Interviewer: The target is the C-terminal domain-containing protein of the ubiquitin 3 binding protein But2 type, from Orbiliaceae.

Target sequence: MLFRLPTLSLLGLTAVASATNTPKDFYLVTSSSSKPCPNSSKLPNASAISTFDPYYQEDYLLRTIGPGYNSLPIFNLKRGNLVTIASLPHGGPEATFTTKRPTDDTELKFNPSPNTSRGPLTIRNGLVGYHGIINRWFTCPGDFGEFVITYEGAKEGCTQVYLHAVSHPPY

Starting nanobody, numbered sequentially: EVQLVESGGGVVQPGGSLRLSCVASRIISSNNAMAWYRQTPGNQRDWLATILGGDRAKYADSVKGRFTVSRDNAKNTVYLQMNSLRPEDTALYYCRDMLGNYWGQGTLVTVSS

Folding the sequences together gives this model.
Amino acid sequence: MLFRLPTLSLLGLTAVASATNTPKDFYLVTSSSSKPCPNSSKLPNASAISTFDPYYQEDYLLRTIGPGYNSLPIFNLKRGNLVTIASLPHGGPEATFTTKRPTDDTELKFNPSPNTSRGPLTIRNGLVGYHGIINRWFTCPGDFGEFVITYEGAKEGCTQVYLHAVSHPPY
Amino acid sequence: EVQLVESGGGVVQPGGSLRLSCVASRIISSNNAMAWYRQTPGNQRDWLATILGGDRAKYADSVKGRFTVSRDNAKNTVYLQMNSLRPEDTALYYCRDMLGNYWGQGTLVTVSS
């Protein structure tokens, strides 16, 4: 199984790990509703989610993003971690980015180091949870005017959201 | 839409206690995060405490150990127990439903000798 598709898949191998109990590749969308919806354009208060590296430290964060984007990141769930492929900063090659274990009132972070430790994230009925608990996610104001996905955000400007794994973006 | 109504504010001497209440106009899920804020004239609202799903709570450092947030879901009510009050706790106190981003109108607390 290849986790760094651009660099390893060209060497030619995979037994694709079965996704029987793991969601297929998906987009992330925030909503005020915990009700799953196959058509994400129908989710209340829906916002698409993109990655960004606001501090140029290869710890990518998730932000809400409105219409007019060029593309959105695609995620999957591996061993309780969210995984995506993104370019390293400054025009670097693509790498696999994997979530770090969330801590209270901090941003959900991805880094390019392989992390084989099992993480606490789950997806059930299209909802991202922490050990199955889906009400731990907030959008909180970031340092640069964006809204950032935060684990158990509790402070000024944070809004509780549900994080949906969907096949199509809402816009 | 949820309407939130705060009550329990008043005048109290330093070292005193008050319990604020926040009543919601309709049932809110026990999993919704609810928070308390305060505001002095000319300043932004300051976050004080949040009660997360269930009974988990978080506090700003300025009030930790003196204030306790709790909820009674049968009454659609969130409480802020304020102990060891100081003159700098004088403010307009608001509750907030963090899921729907609804705010109450506030209840005034004055701490003065």

Designer: All structures and binding effects here are computed predictions, not laboratory measurements.

Interviewer: The first trial is A33I+R96W, in the binder's CDR1 and CDR3 loops. Does it bind more tightly than our reference, the starting design?

Designer: The reference has no reliable pose, so the old residues have no assignable contacts. The prediction is less tightly, and the bulkier variant is equally hard to place.

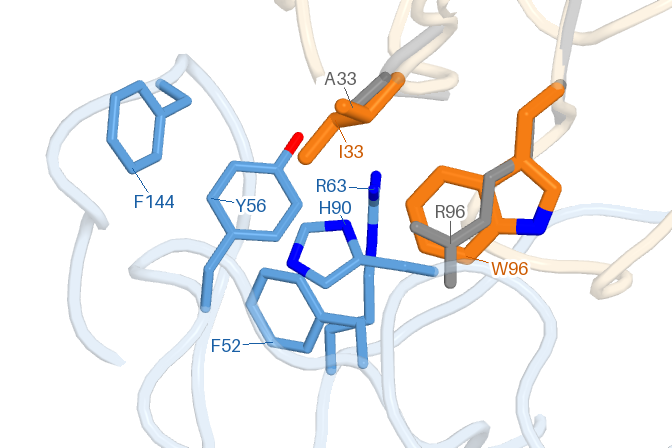
R96W+A33I near target Tyr56, Arg63 and Phe144, with the old binder overlaid on the new pose, old side chains gray, new ones orange and target residues blue. These views use one predicted model apiece and draw its polar contacts as dashes; only those that persist from model to model count as bonds in the text.

Interviewer: N32Q+L52K+M98L changes all three binding loops, again with no known contacts. What is the net effect?

Designer: A predicted loss. No convincing pose emerges to explain it.

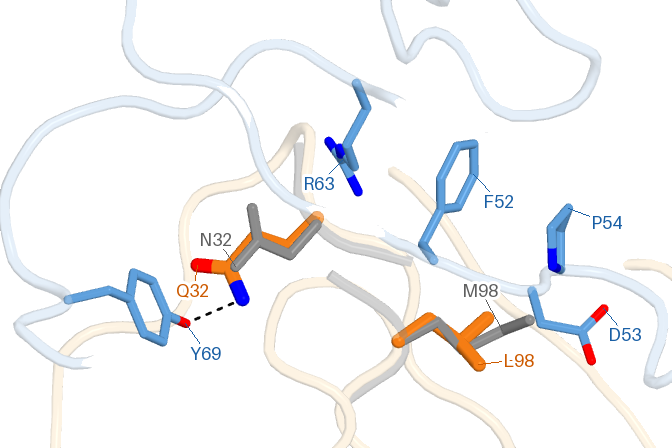
M98L+N32Q near target Phe52, Arg63 and Tyr69, with the old binder overlaid on the new pose.

Interviewer: In which direction does R96T+M98G push binding?

Designer: Downward, in the model. Two long CDR3 side chains are trimmed, but their partners are uncertain before and after.

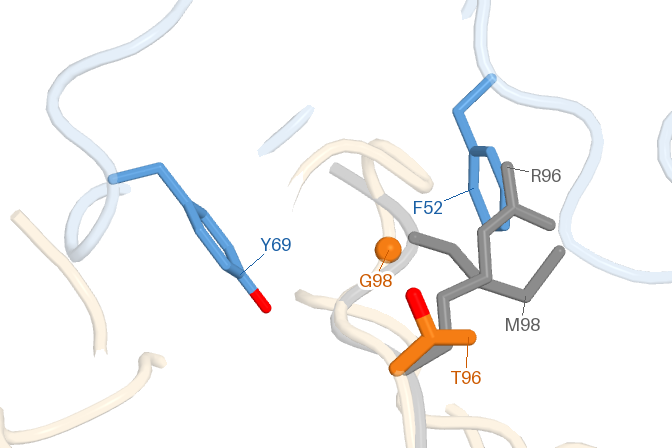
M98G+R96T near target Phe52 and Tyr69, with the old binder overlaid on the new pose.

Interviewer: Does R56A+K58R+L99T, in CDR2 and CDR3, bind more tightly?

Designer: No, less tightly by prediction. It sheds a positive charge and a hydrophobic side chain, and remains unplaced.

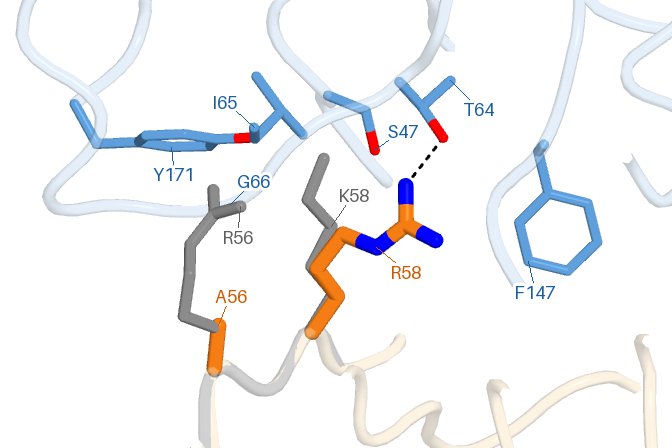
K58R+R56A near target Thr64, Ile65 and Phe147, with the old binder overlaid on the new pose.

Interviewer: What is the net effect of N32T+R56I+K58R, in CDR1 and CDR2?

Designer: A computed loss, with no trustworthy contacts to interpret.

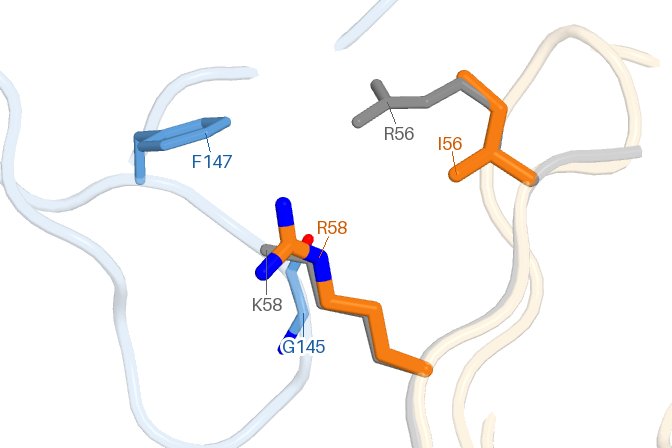
K58R+R56I near target Gly145 and Phe147, with the old binder overlaid on the new pose.

Interviewer: L52F+L99P replaces two leucines, in CDR2 and CDR3. Which way does binding move?

Designer: Downward, as modelled. Proline restricts the backbone, but without a dependable pose I can't blame either mutation.

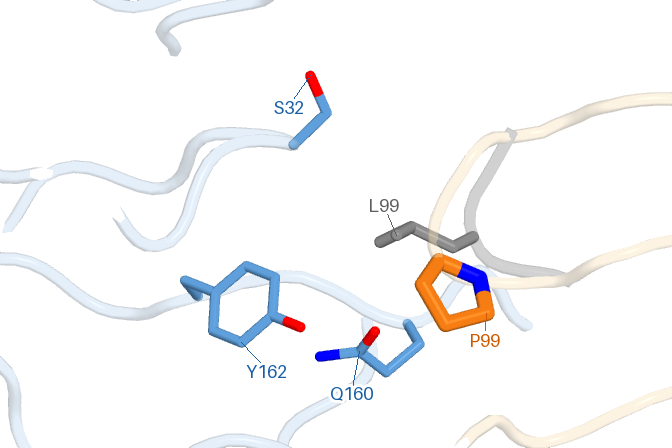
L99P with target Ser32, Gln160 and Tyr162.

Interviewer: Does A33G+K58R+R96Q, one mutation per loop, tighten binding?

Designer: No, predicted binding weakens and the placement stays uncertain. The starting design is still the reference.

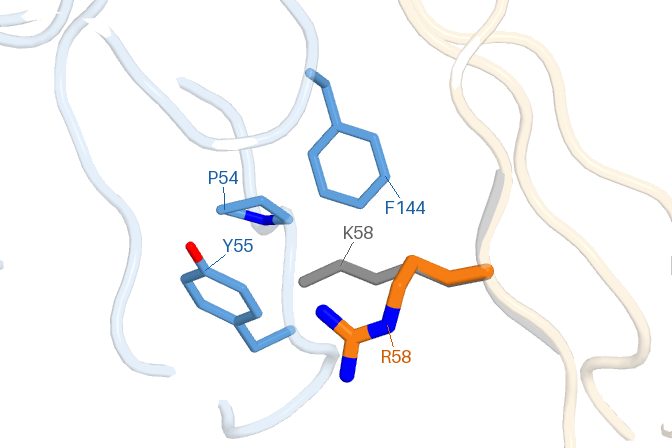
K58R near target Pro54, Tyr55 and Phe144, with the old binder overlaid on the new pose.

Interviewer: N31D+N32T+D55G alters two CDR1 asparagines and a CDR2 aspartate, none with established contacts. What is the net effect?

Designer: A large predicted gain, with a credible pose, so this becomes the reference. Binder Asp31 hydrogen-bonds to and rests against target Asn135, and makes a backbone hydrogen bond to target Gln160. Binder Thr32 only grazes Gln160, and Gly55 has no steady partner.

Asp31 is the most visible contributor, though glycine might let CDR2 bend more comfortably. The three arrive together, so none gets sole credit.

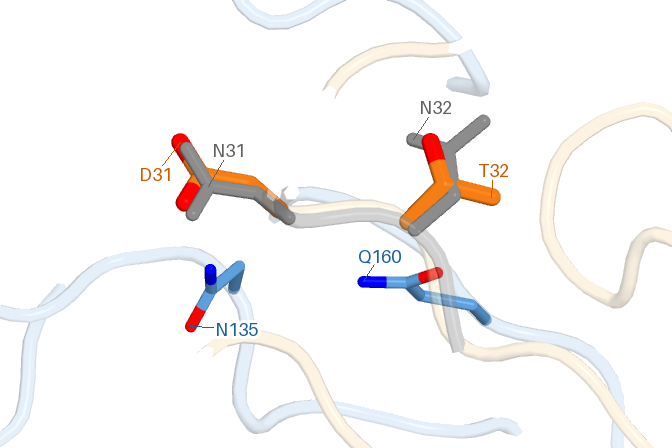
N31D+N32T with target Asn135 and Gln160.

Interviewer: Next is A33M+M98Y. Binder Ala33 and Met98 both lie against target Phe138 and make backbone hydrogen bonds to Gln160, and Met98 also touches target Cys158. In which direction does binding go?

Designer: Sharply downward in the prediction, and the pose is no longer reliable. Both side chains get bulkier beside the same phenylalanine, so crowding may pull the backbone away from the target's strand.

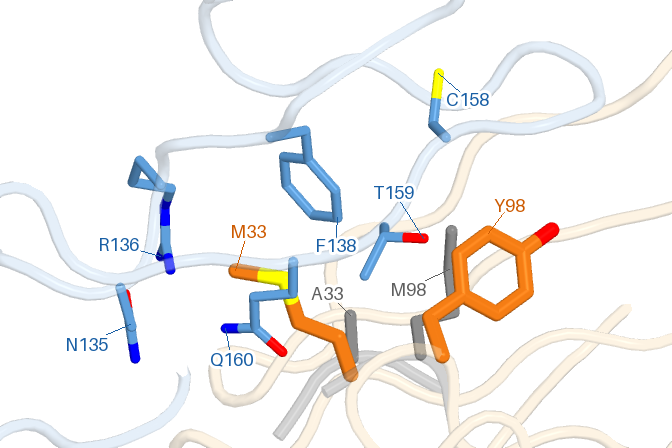
M98Y+A33M overlaid on the earlier pose, with target Phe138, Cys158 and Gln160.

Interviewer: Now D31F+L52F+L99D. Binder Asp31 holds target Asn135 and Gln160, Leu52 meets target Phe138 and Glu152, and Leu99 sits against target Ser32, Gln160 and Tyr162. Is binding tighter?

Designer: No, it is predicted to be far weaker, with no clear pose. Phenylalanine cannot make aspartate's side-chain hydrogen bond, and a charge at 99 would be costly to bury against Tyr162. Either could matter, as could the ring at 52.

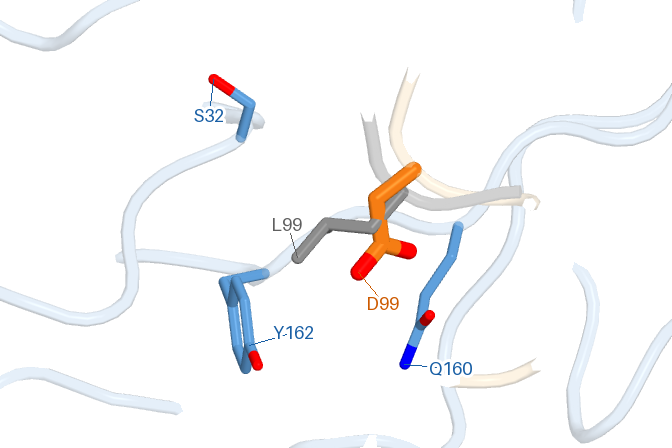
L99D overlaid on the earlier pose, with target Ser32, Gln160 and Tyr162.

Interviewer: What is the net effect of L52M+G100N? Binder Leu52 touches target Phe138 and Glu152, while Gly100 in CDR3 has no lasting contact.

Designer: A predicted gain, and both mutations join the reference. Met52 keeps those partners and also reaches target Arg136, while binder Arg56 now settles against Arg136 and Glu152. Methionine's longer, flexible chain plausibly fits this patch better. Asn100 makes no steady contact, though an indirect contribution is possible.

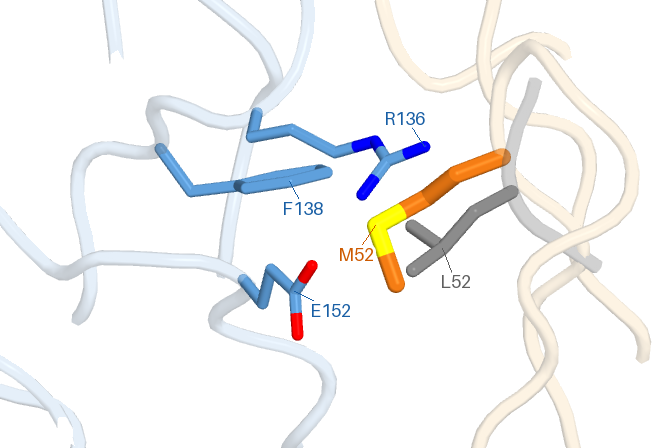
L52M with target Arg136, Phe138 and Glu152.

Interviewer: Then R96G+L99H. Binder Arg96 hydrogen-bonds to target Thr159 and the backbone of Cys158, and Leu99 still rests on Ser32, Gln160 and Tyr162. Which way does this push binding?

Designer: Steeply downward, the model says, and the pose becomes uncertain. Glycine has no side chain to make those bonds, and histidine is more polar and differently shaped than leucine. Both changes could loosen CDR3.

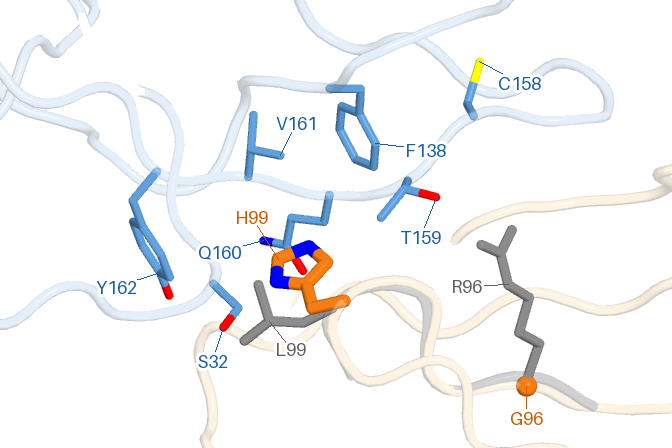
L99H+R96G overlaid on the earlier pose, with target Cys158, Thr159, Gln160 and Tyr162.

Interviewer: M52L+G53F changes binder Met52, which spans target Arg136, Phe138 and Glu152, and Gly53, which makes a backbone hydrogen bond to Arg136. Does it bind more tightly?

Designer: No, less tightly in the model. Phe53 keeps that bond and adds contact with target Asn135, but binder Leu52 and Arg56 both lose touch with Arg136. The ring apparently doesn't compensate, and may itself strain the loop.

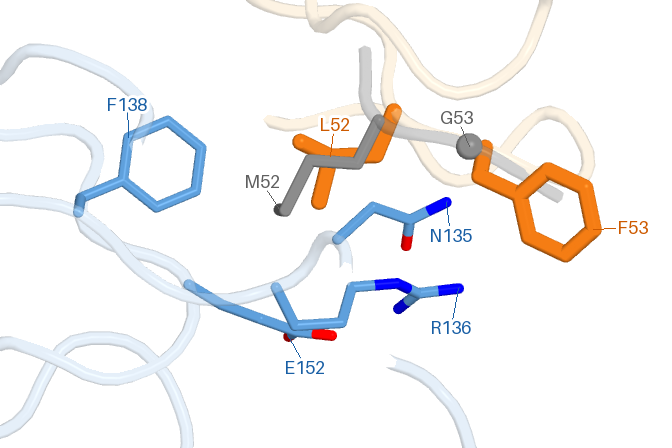
M52L+G53F with target Asn135, Arg136, Phe138 and Glu152.

Interviewer: What is the net effect of D31N+M52L+G53F? That also changes binder Asp31, the partner of target Asn135 and Gln160.

Designer: A predicted loss against the reference. Asn31 keeps all of aspartate's contacts, so the charge seems unnecessary for making them. The visible damage is in CDR2, where Leu52 retains only target Phe138 and binder Arg56 again leaves Arg136.

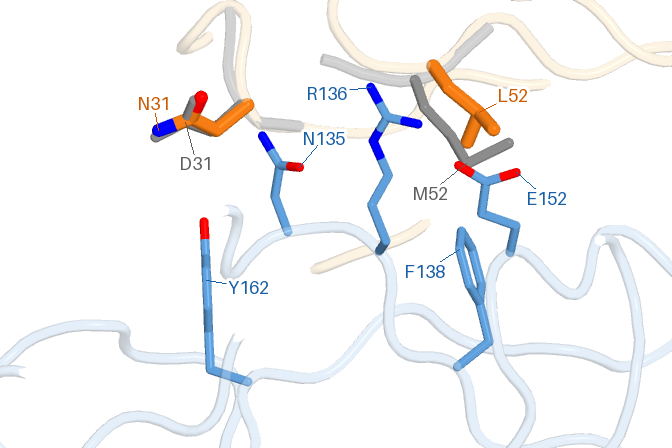
D31N+M52L with target Asn135, Arg136, Phe138 and Glu152.

Interviewer: In G53Y+L99I, binder Gly53 starts out bonded to target Arg136, and Leu99 against Ser32, Gln160 and Tyr162. Where does binding go?

Designer: Downward, as computed. Ile99 keeps leucine's partners, and Tyr53 keeps the backbone bond while touching target Asn135. However, binder Met52 loses Glu152 and Arg56 loses Arg136. A ring at 53 may displace its neighbours, although it is never tested alone.

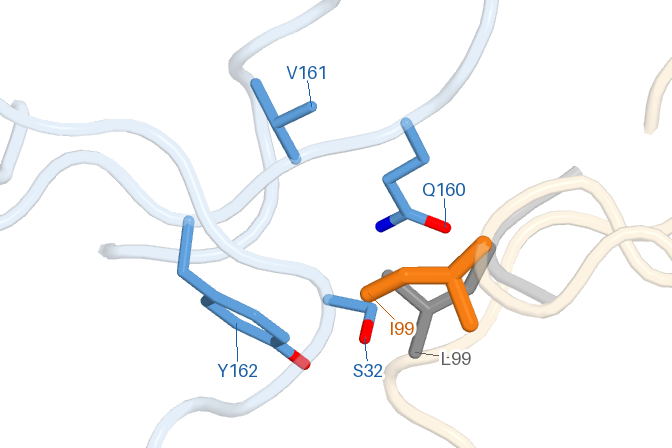
L99I with target Ser32, Gln160, Val161 and Tyr162.

Interviewer: Does D31Y+R96Q bind more tightly? Binder Asp31 bonds to target Asn135 and Gln160, and Arg96 to Cys158 and Thr159.

Designer: No, the prediction is weaker. Tyr31 still lies against Asn135, but its hydrogen bonds there and to Gln160 now involve backbone. Gln96 makes no steady contact, probably because it is too short, and binder Arg56 slips off Arg136.

The pose survives changes at both 31 and 96, which hints that replacing Leu99 with aspartate or histidine contributed to the earlier collapses.

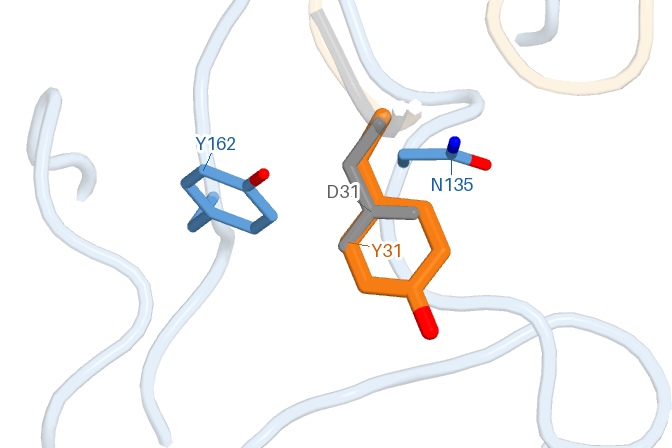
D31Y with target Asn135 and Tyr162.

Interviewer: Which design is best overall?

Designer: The one carrying N31D+N32T+D55G and L52M+G100N, predicted to bind far better than the start.

Final sequence: EVQLVESGGGVVQPGGSLRLSCVASRIISSDTAMAWYRQTPGNQRDWLATIMGGGRAKYADSVKGRFTVSRDNAKNTVYLQMNSLRPEDTALYYCRDMLNNYWGQGTLVTVSS

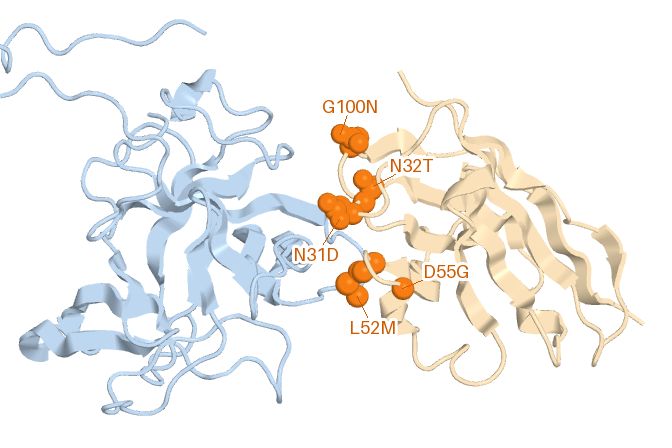
The whole final complex, with the target pale blue, the binder pale orange and side chains that differ from the start as orange spheres.

Interviewer: What does this target want from a binder?

Designer: The predictions favor backbone hydrogen bonds to target Gln160, beside hydrophobic packing around Phe138. On the binder, that means a small alanine at 33, flexible methionines at 52 and 98, and an aliphatic side chain at 99, preferably leucine, against target Tyr162.

Around these, they favor a short hydrogen-bonding residue at 31 for target Asn135, glycine at 53, and a long arginine at 96 to reach Cys158 and Thr159. Binder Arg56 forms a salt bridge with target Glu152, despite lying near the like-charged Arg136. Binder Lys58 bonds to the backbone of Glu152, and framework Trp47 covers target Ala154, Lys155 and Glu156. These three binder residues are never varied once a pose exists.

The predictions disfavor extra bulk at 33 and 98, rings at 53, shortening Arg96, and polar or charged residues at 99. Each warning comes from combined mutations, so it is an inference about the individual position.